Designing a minibinder against a FabA-like protein

The target is a FabA-like domain-containing protein from Methylomagnum ishizawai. Its site combines a strand, a helix and nearby loops.

Target sequence: MEFTIPQQHPALAGHFPGRPIVPGVVVLDEVLALLARIEPARRVSGIVSAKFTGILAPGEACRVEFEPRADGGVRFICVAAGRPIASGLLALLPP

Starting binder, 73 residues: GLPYEYEIRFLFALTSEEEALRRIEKVAPAVIEEVREALGGLFETEEEAEAYFEAQFRAYKKLIKKIVKSAFQ

Modelled complex:
């Protein structure tokens, strides 16, 4: 699963001239949207943790991997061009 | 190590939007400092940094409302 953020995305709000970066909240919103496409019968009940370890530029493809957990949650890992961008843990309601 | 790294911790009590927002506000000062340190070289002025972080907190509050609505609707 992949996403890209266009330069004109509302949440970018001109941040930063000459150094555009995708805010972590935008990454999280896209991760949730991708998960909803994969698991439409399940509902996210929270973001347990999120760690941002790299900068994602607008227009750069970001690949998202999801790993189910024994407690019913889902881990996510975001990578762009071989660079770790973000990872975290989502809490989900039982189906 | 990486040039920046920060961690956001939300512990949702699946009881209300108010509880979720209260938790994000509790951790916000620490998150702001971690993100400021990680992104410090990207801001030309303190006003620019403050505007960025204020926008980020509004976006996080909006995301929390979206999650709570999904979980309880």
């Amino acid at each position: 699963m992949e996403f890209t953020i266009p330069q004109q995305h509302p949440a970018l709000a001109g941040h930063f001239p000459g150094r555009p970066i995708v805010p972590g909240v935008v990454v999280l919103d896209e991760v949730l949207a991708l998960l909803a496409r994969i698991e439409p019968a399940r509902r996210v009940s929270g973001i347990v943790s999120a760690k941002f370890t790299g900068i994602l530029a607008p227009g750069e493809a970001c690949r998202v991997e999801f790993e189910p957990r024994a407690d019913g949650g889902v881990r996510f890992i975001c990578v762009a061009a071989g660079r770790p961008i973000a990872s975290g843990l989502l809490a989900l309601l039982p189906p | 190590g990486l040039p920046y790294e920060y961690e956001i911790r939300f512990l949702f009590a699946l009881t209300s939007e108010e509880e979720a927002l209260r938790r994000i506000e509790k951790v916000a000062p620490a998150v702001i400092e971690e993100v400021r340190e990680a992104l410090g070289g990207l801001f030309e002025t303190e006003e620019e940094a403050e505007a960025y972080f204020e926008a980020q907190f509004r976006a996080y509050k909006k995301l929390i409302k979206k999650i709570v609505k999904s979980a309880f609707q």

The binder lays its first strand along the target's strand, which runs from Ser45 to Phe52, and its second helix against the target's helix, around Val25 to Leu32. Every structure here is computed, and every verdict on binding is inferred from those structures, with nothing measured. Each variant makes swaps in the binder and is compared with the running best, initially the starting design.

The binder's Tyr60, in the second helix, rests on the target's Val25. Which way does Y60R move binding? Downward, the prediction says. The variant finds no dependable placement, probably because a charged side chain is a poor replacement for a ring covering a nonpolar valine.

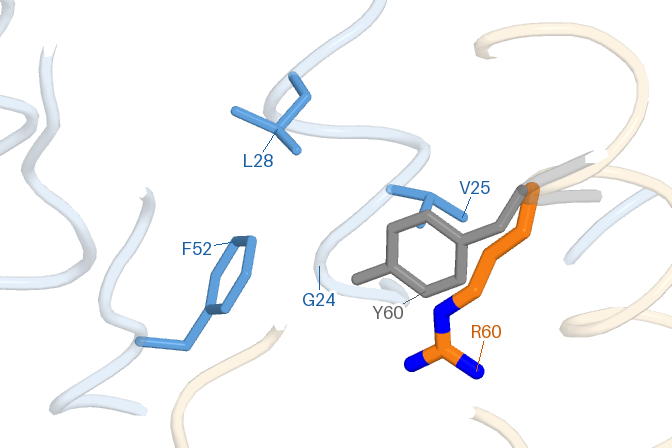
Y60R beside the target's Gly24, Val25, Leu28 and Phe52, with the old side chain gray, the new one orange and target residues blue. Dashes in these pictures mark polar contacts in a single prediction; the text counts only contacts that most of the models share.

One turn along, the binder's Leu63 sits among the target's Val25, Leu28, Asp29, Leu32 and Ile47. True or false: L63Q would boost affinity? False; predicted affinity goes down, and the complex is uncertain. An amide in this largely greasy hollow would likely give up water without finding enough hydrogen bonds in return.

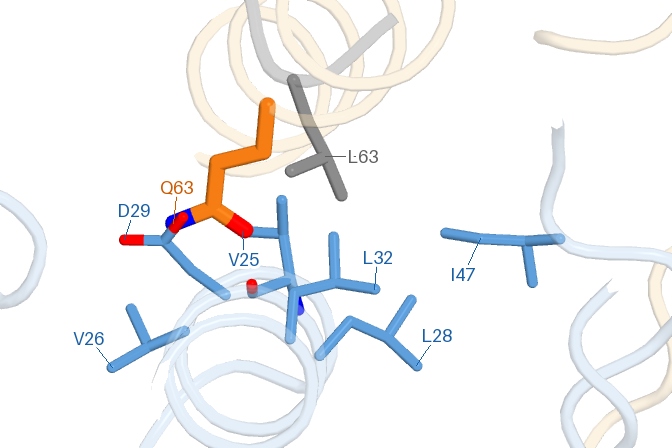
L63Q, laid onto the earlier design's pose, with the target's Val25, Leu28, Asp29, Leu32 and Ile47.

Near that helix's end, the binder's Ala71 touches the target's Ser45. What is your call on A71D: keep, cut or indifferent? Indifferent; predicted binding is flat, so the starting design stays. Asp71 has no lasting contact. The binder's Ser70 takes over from Gln73 in hydrogen bonding to the target's Arg43, and Phe72 reaches the target's Leu32, so gains may offset losses.

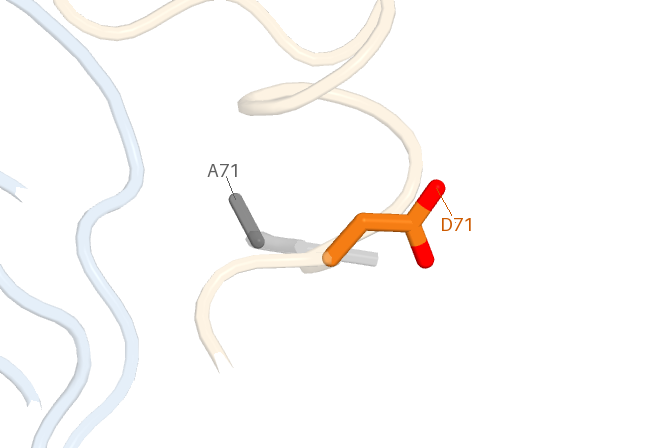
A71D, with the old binder laid onto the new pose and no target residue near enough to draw.

Now consider F10W+L11Q+A59F. The binder's Phe10, on the strand, leans on the target's Ile47; Leu11, in the following loop, has no regular partner; and Ala59, in the second helix, meets the target's Val25. True or false: this variant binds less tightly than the running best? False; it is predicted to bind more tightly, and becomes the running best.

Trp10 lies on the target's Gly46 and forms a backbone hydrogen bond with Ile47, while Gln11 grazes Ile47, Val48 and Ala91. Phe59 spreads over the target's His9, Pro10, Ala11 and Val25. That wider cover is a plausible benefit, but this variant cannot assign credit to any one swap.

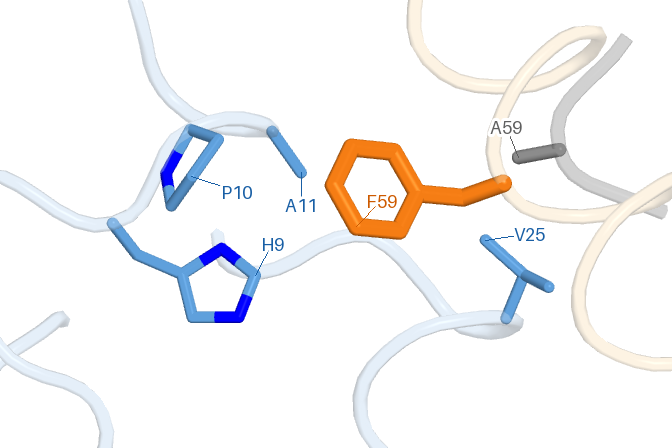
A59F with the target's His9, Pro10, Ala11 and Val25.

On the strand, the binder's Ile8 pairs its backbone with the target's Ala50 and presses its side chain against Phe52. Is I8V good or bad for binding? Neither, by prediction, and Ile8 stays. Valine keeps the backbone bond but loses the Phe52 contact. Being nonpolar and well suited to strands, it probably preserves what matters here.

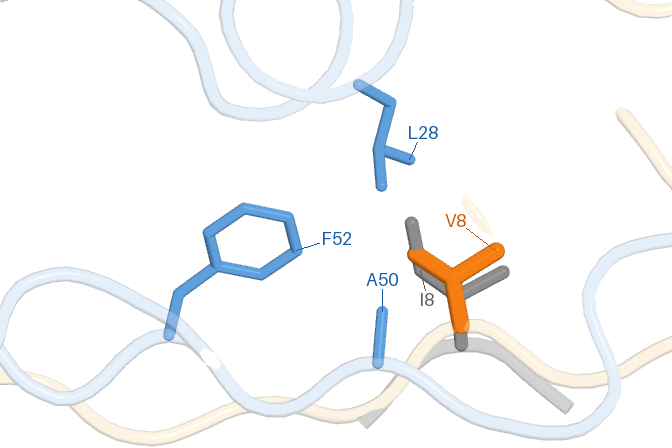
I8V with the target's Leu28, Ala50 and Phe52.

Return to the binder's Ala71, against the target's Ser45. Does A71N give a better, worse or equivalent binder? A worse one is predicted, with no reliable docked arrangement. The similarly sized aspartate was tolerated in the starting design, so bulk alone is a weak explanation, and the contacts do not settle the difference.

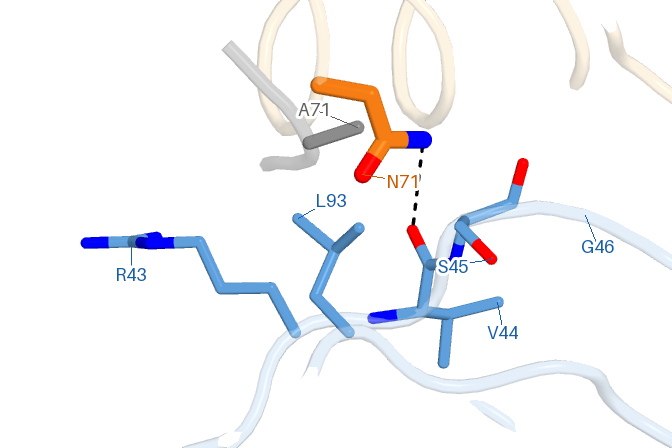
A71N with the target's Arg43, Val44, Ser45, Gly46 and Leu93.

The binder's Ile67, also in the second helix, nestles among the target's Leu32, Val44, Ser45 and Ile47. In which direction does I67Y take binding? Predicted binding deteriorates, and the model cannot seat the variant convincingly. A long, rigid ring with a polar tip probably overfills a recess that suits isoleucine.

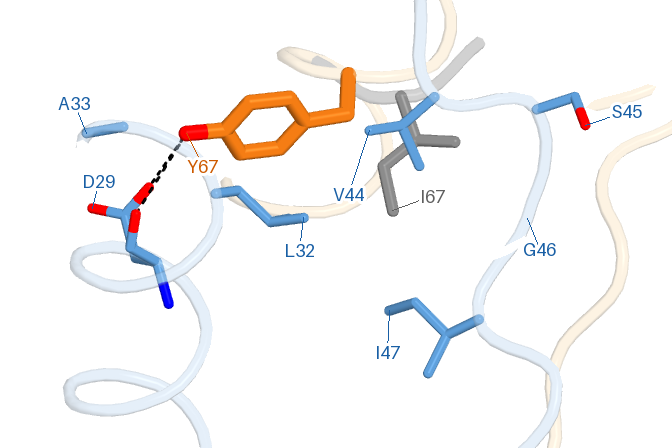
I67Y with the target's Leu32, Val44, Ser45 and Ile47.

The binder's Trp10 lies on the target's Gly46 and is backbone-bonded to Ile47. Would W10F raise affinity, true or false? True; predicted affinity rises sharply, and this is the new running best. Phe10 keeps the backbone bond, while the binder's Tyr6 gains a hydrogen bond to the target's Gly24 backbone and Glu7 gains one to Ser49. The smaller ring may let the strand settle better. Since this restores the original residue, the earlier gain belongs to L11Q, A59F or both.

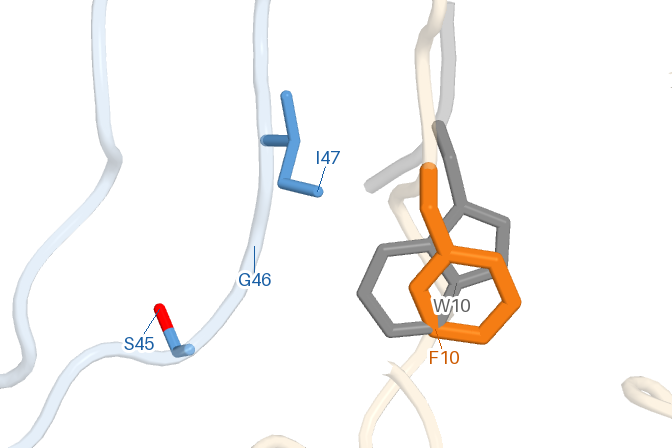
W10F with the target's Ser45, Gly46 and Ile47.

Next door, the binder's Arg9 only brushes the target's Ile47, Val48 and Ser49. Should we keep R9Q, cut it or be indifferent? Cut it; modelled binding worsens. Glutamine brushes the same residues, but the hydrogen bonds from the binder's Tyr6 and Glu7 side chains disappear. Arginine may help organize the strand, perhaps by holding the nearby Glu7 in position.

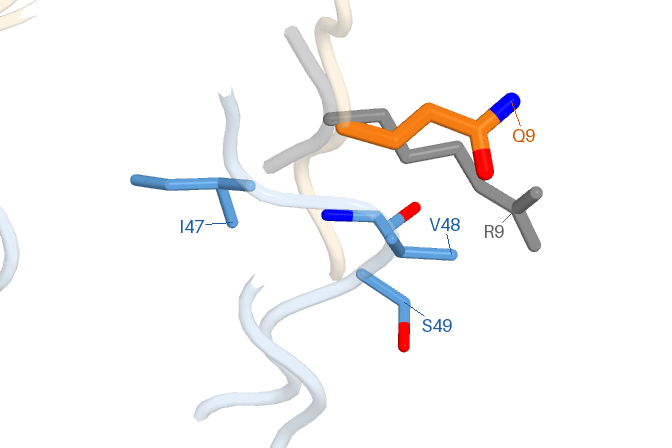
R9Q with the target's Ile47, Val48 and Ser49.

Take F12Y+F43M+Y52L. The binder's loop residues Phe12 and Phe43 lightly touch the target's Ser45 and Ile21, respectively, and its Tyr52, in the second helix, rests on Ile21 and Pro23. True or false: the variant holds less tightly than the running best? True; it is predicted to bind far less tightly, and no trustworthy pose emerges. Removing rings beside the target's loop may cost packing, though the three swaps cannot be judged separately.

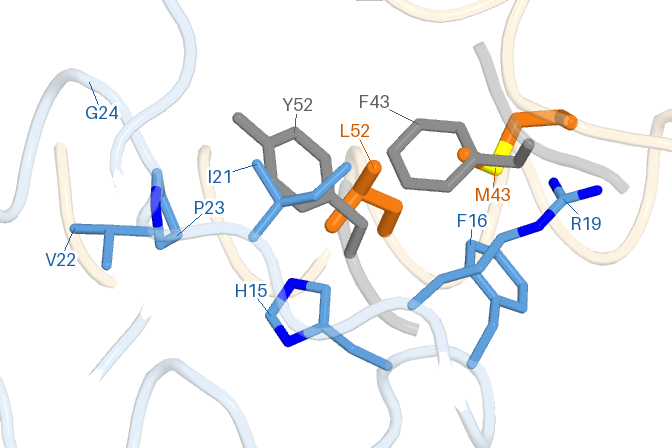
Y52L and F43M with the target's His15, Phe16, Ile21 and Pro23.

In the running best, the binder's Gln11 lies against the target's Val48. Good or bad for binding: Q11I? Bad, and by a wide predicted margin. Isoleucine leaves Val48 and merely skims Ile47, and the binder's Glu7 loses its bond to the target's Ser49, although some packing appears elsewhere. The original leucine made no lasting contact either, suggesting that this spot just past the strand suits a flexible polar side chain better than a branched greasy one.

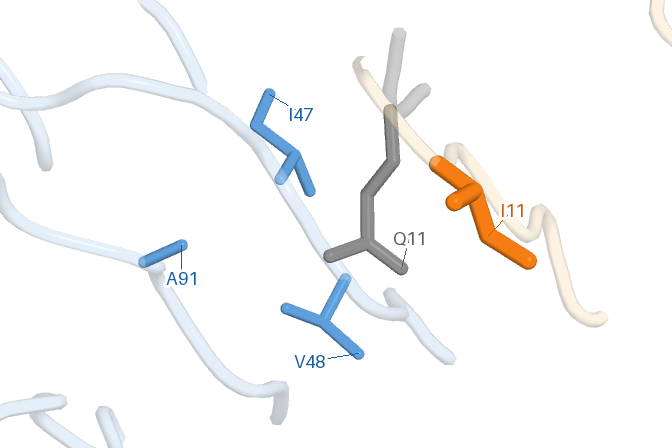
Q11I with the target's Ile47, Val48 and Ala91.

Consider Y6H+I8W+I64K. The binder's Tyr6 hydrogen bonds to the backbones of the target's Gly24 and Phe52, and Ile8 to that of Ala50; both side chains lean on Phe52. The binder's Ile64, in the second helix, is just within reach of the target's Ile47. Better binder, worse binder or equivalent? Much worse, in the prediction, with no settled complex. A shorter polar ring, a bulky indole and a new charge could each disturb this nonpolar region, and we cannot tell which does.

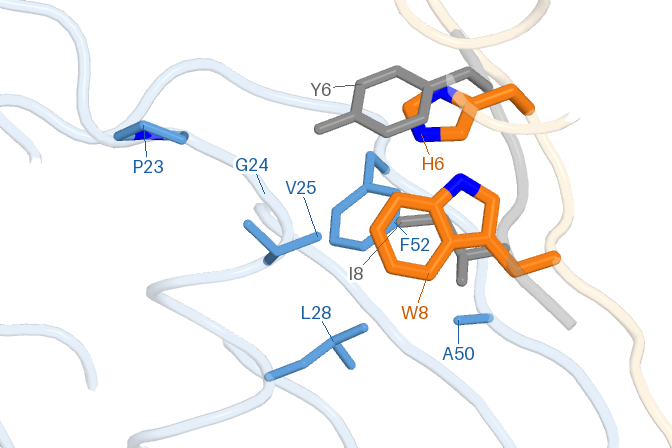
I8W and Y6H with the target's Gly24, Val25, Leu28, Ala50 and Phe52.

The binder's Arg58, in the second helix, makes glancing contact with the target's Pro10. Does R58Y shift binding up, down or not at all? Down, as computed. Tyrosine finds no regular partner, and the binder's Glu7, Tyr52 and Gln56 lose contact with the target's Ser49, Ile21 and Val25, respectively. The effect seems indirect, and the contacts leave its cause unclear.

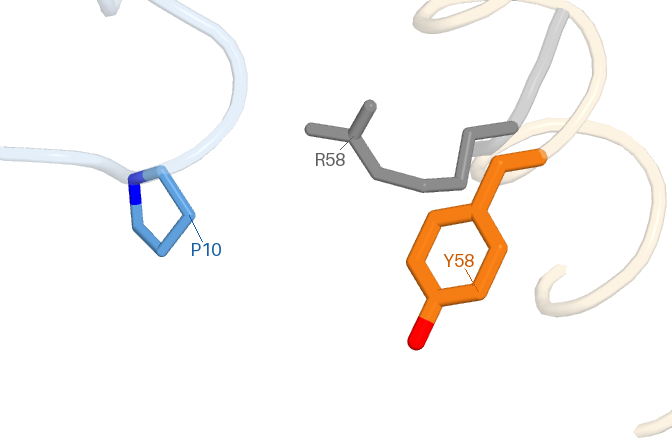
R58Y with the target's Pro10.

In R9H+F43H+Y52H, the binder's Arg9 starts out skirting the target's Ile47 to Ser49, Phe43 grazing Ile21, and Tyr52 covering Ile21 and Pro23. True or false: these swaps boost affinity? False; predicted affinity falls steeply. Yet His9 touches the target's Ser49, His43 meets Phe16, and His52 packs against and hydrogen bonds to His15. Meanwhile the binder's Glu7 loses its Ser49 bond. Smaller, more polar rings may cover the loop poorly, but R9H could also be responsible.

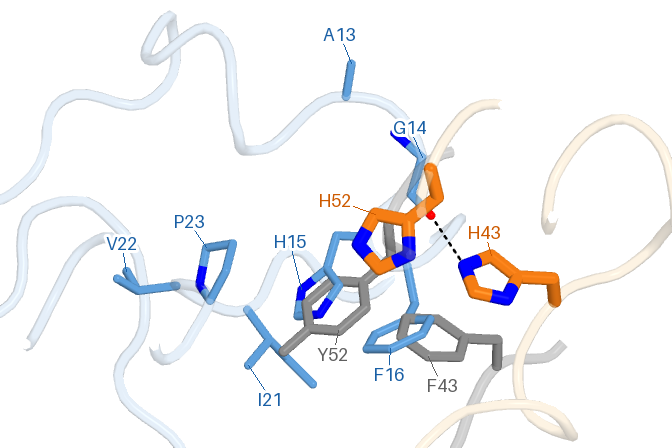
Y52H and F43H with the target's His15, Phe16, Ile21 and Pro23.

Back to the binder's Ile8, bonded to the target's Ala50 backbone and resting on Phe52. Is I8Q one to keep, cut or shrug at? Cut; predicted binding is far worse. Glutamine retains both contacts, but the binder's Tyr6 and Glu7 lose their bonds to the target's Gly24 and Ser49, and Leu63 slips off Val25. Since valine was tolerated, the likely trouble is polarity in a sheltered spot, perhaps along with a weaker preference for strands.

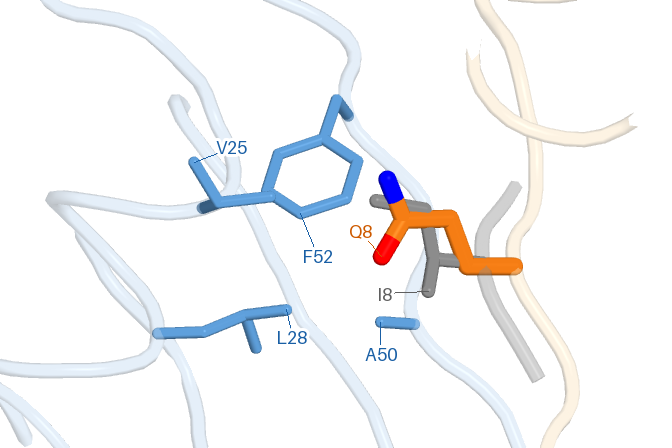
I8Q with the target's Val25, Leu28, Ala50 and Phe52.

The binder's Ile64 has only a marginal contact with the target's Ile47. True or false: I64F binds less tightly than the running best? False; it is predicted to bind much more tightly, and is carried forward. Phe64 itself still hardly reaches Ile47. Elsewhere the binder's Leu14 meets the target's Leu93 and Phe59 regains Val25, while some other contacts lapse. The ring may improve packing within the binder and so adjust how helix and strand are presented, though the contacts do not establish this.

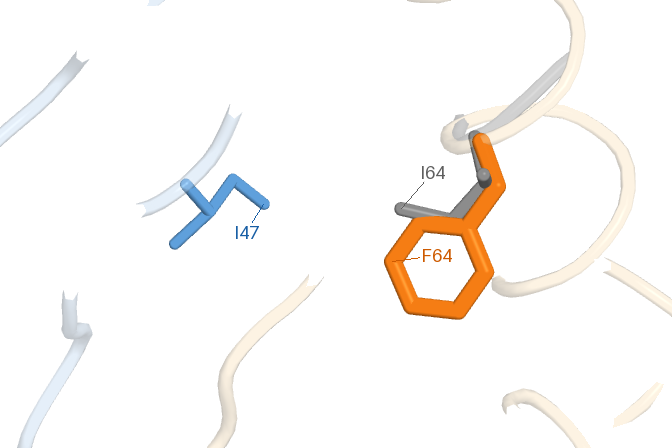
I64F with the target's Ile47.

That variant is the overall best. It differs from the start by L11Q+A59F+I64F and is predicted to bind far better, with a well-defined modelled interface.

Final sequence: GLPYEYEIRFQFALTSEEEALRRIEKVAPAVIEEVREALGGLFETEEEAEAYFEAQFRFYKKLFKKIVKSAFQ

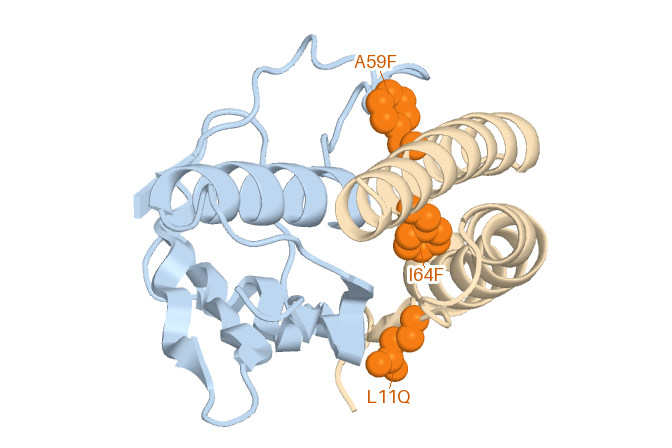
The whole final complex, with the target pale blue, the binder pale orange and side chains that differ from the start as orange spheres.

What does this target want? The predictions favor a strand in which binder positions 6, 8 and 10 pair with the backbones of the target's Phe52, Ala50 and Ile47. On the binder, they favor isoleucine or valine at 8, arginine at 9, phenylalanine over tryptophan at 10, and glutamine over isoleucine at 11.

They also favor a nonpolar helix face, with the binder's Phe59 and Tyr60 over the target's Val25, the aliphatic Leu63 and Ile67 against the patch around Leu32, and Phe64 apparently in support. The best design keeps the binder's Tyr6, Phe43 and Tyr52, changed only in groups, and salt bridges from its Glu5 and Lys66 to the target's Lys51 and Asp29, which go untested.

The predictions argue against charge at binder position 60, amides at 8, 63 and 71, and a large ring at 67. They also discourage treating the binder's Arg9 and Arg58 as expendable just because their direct contacts are light.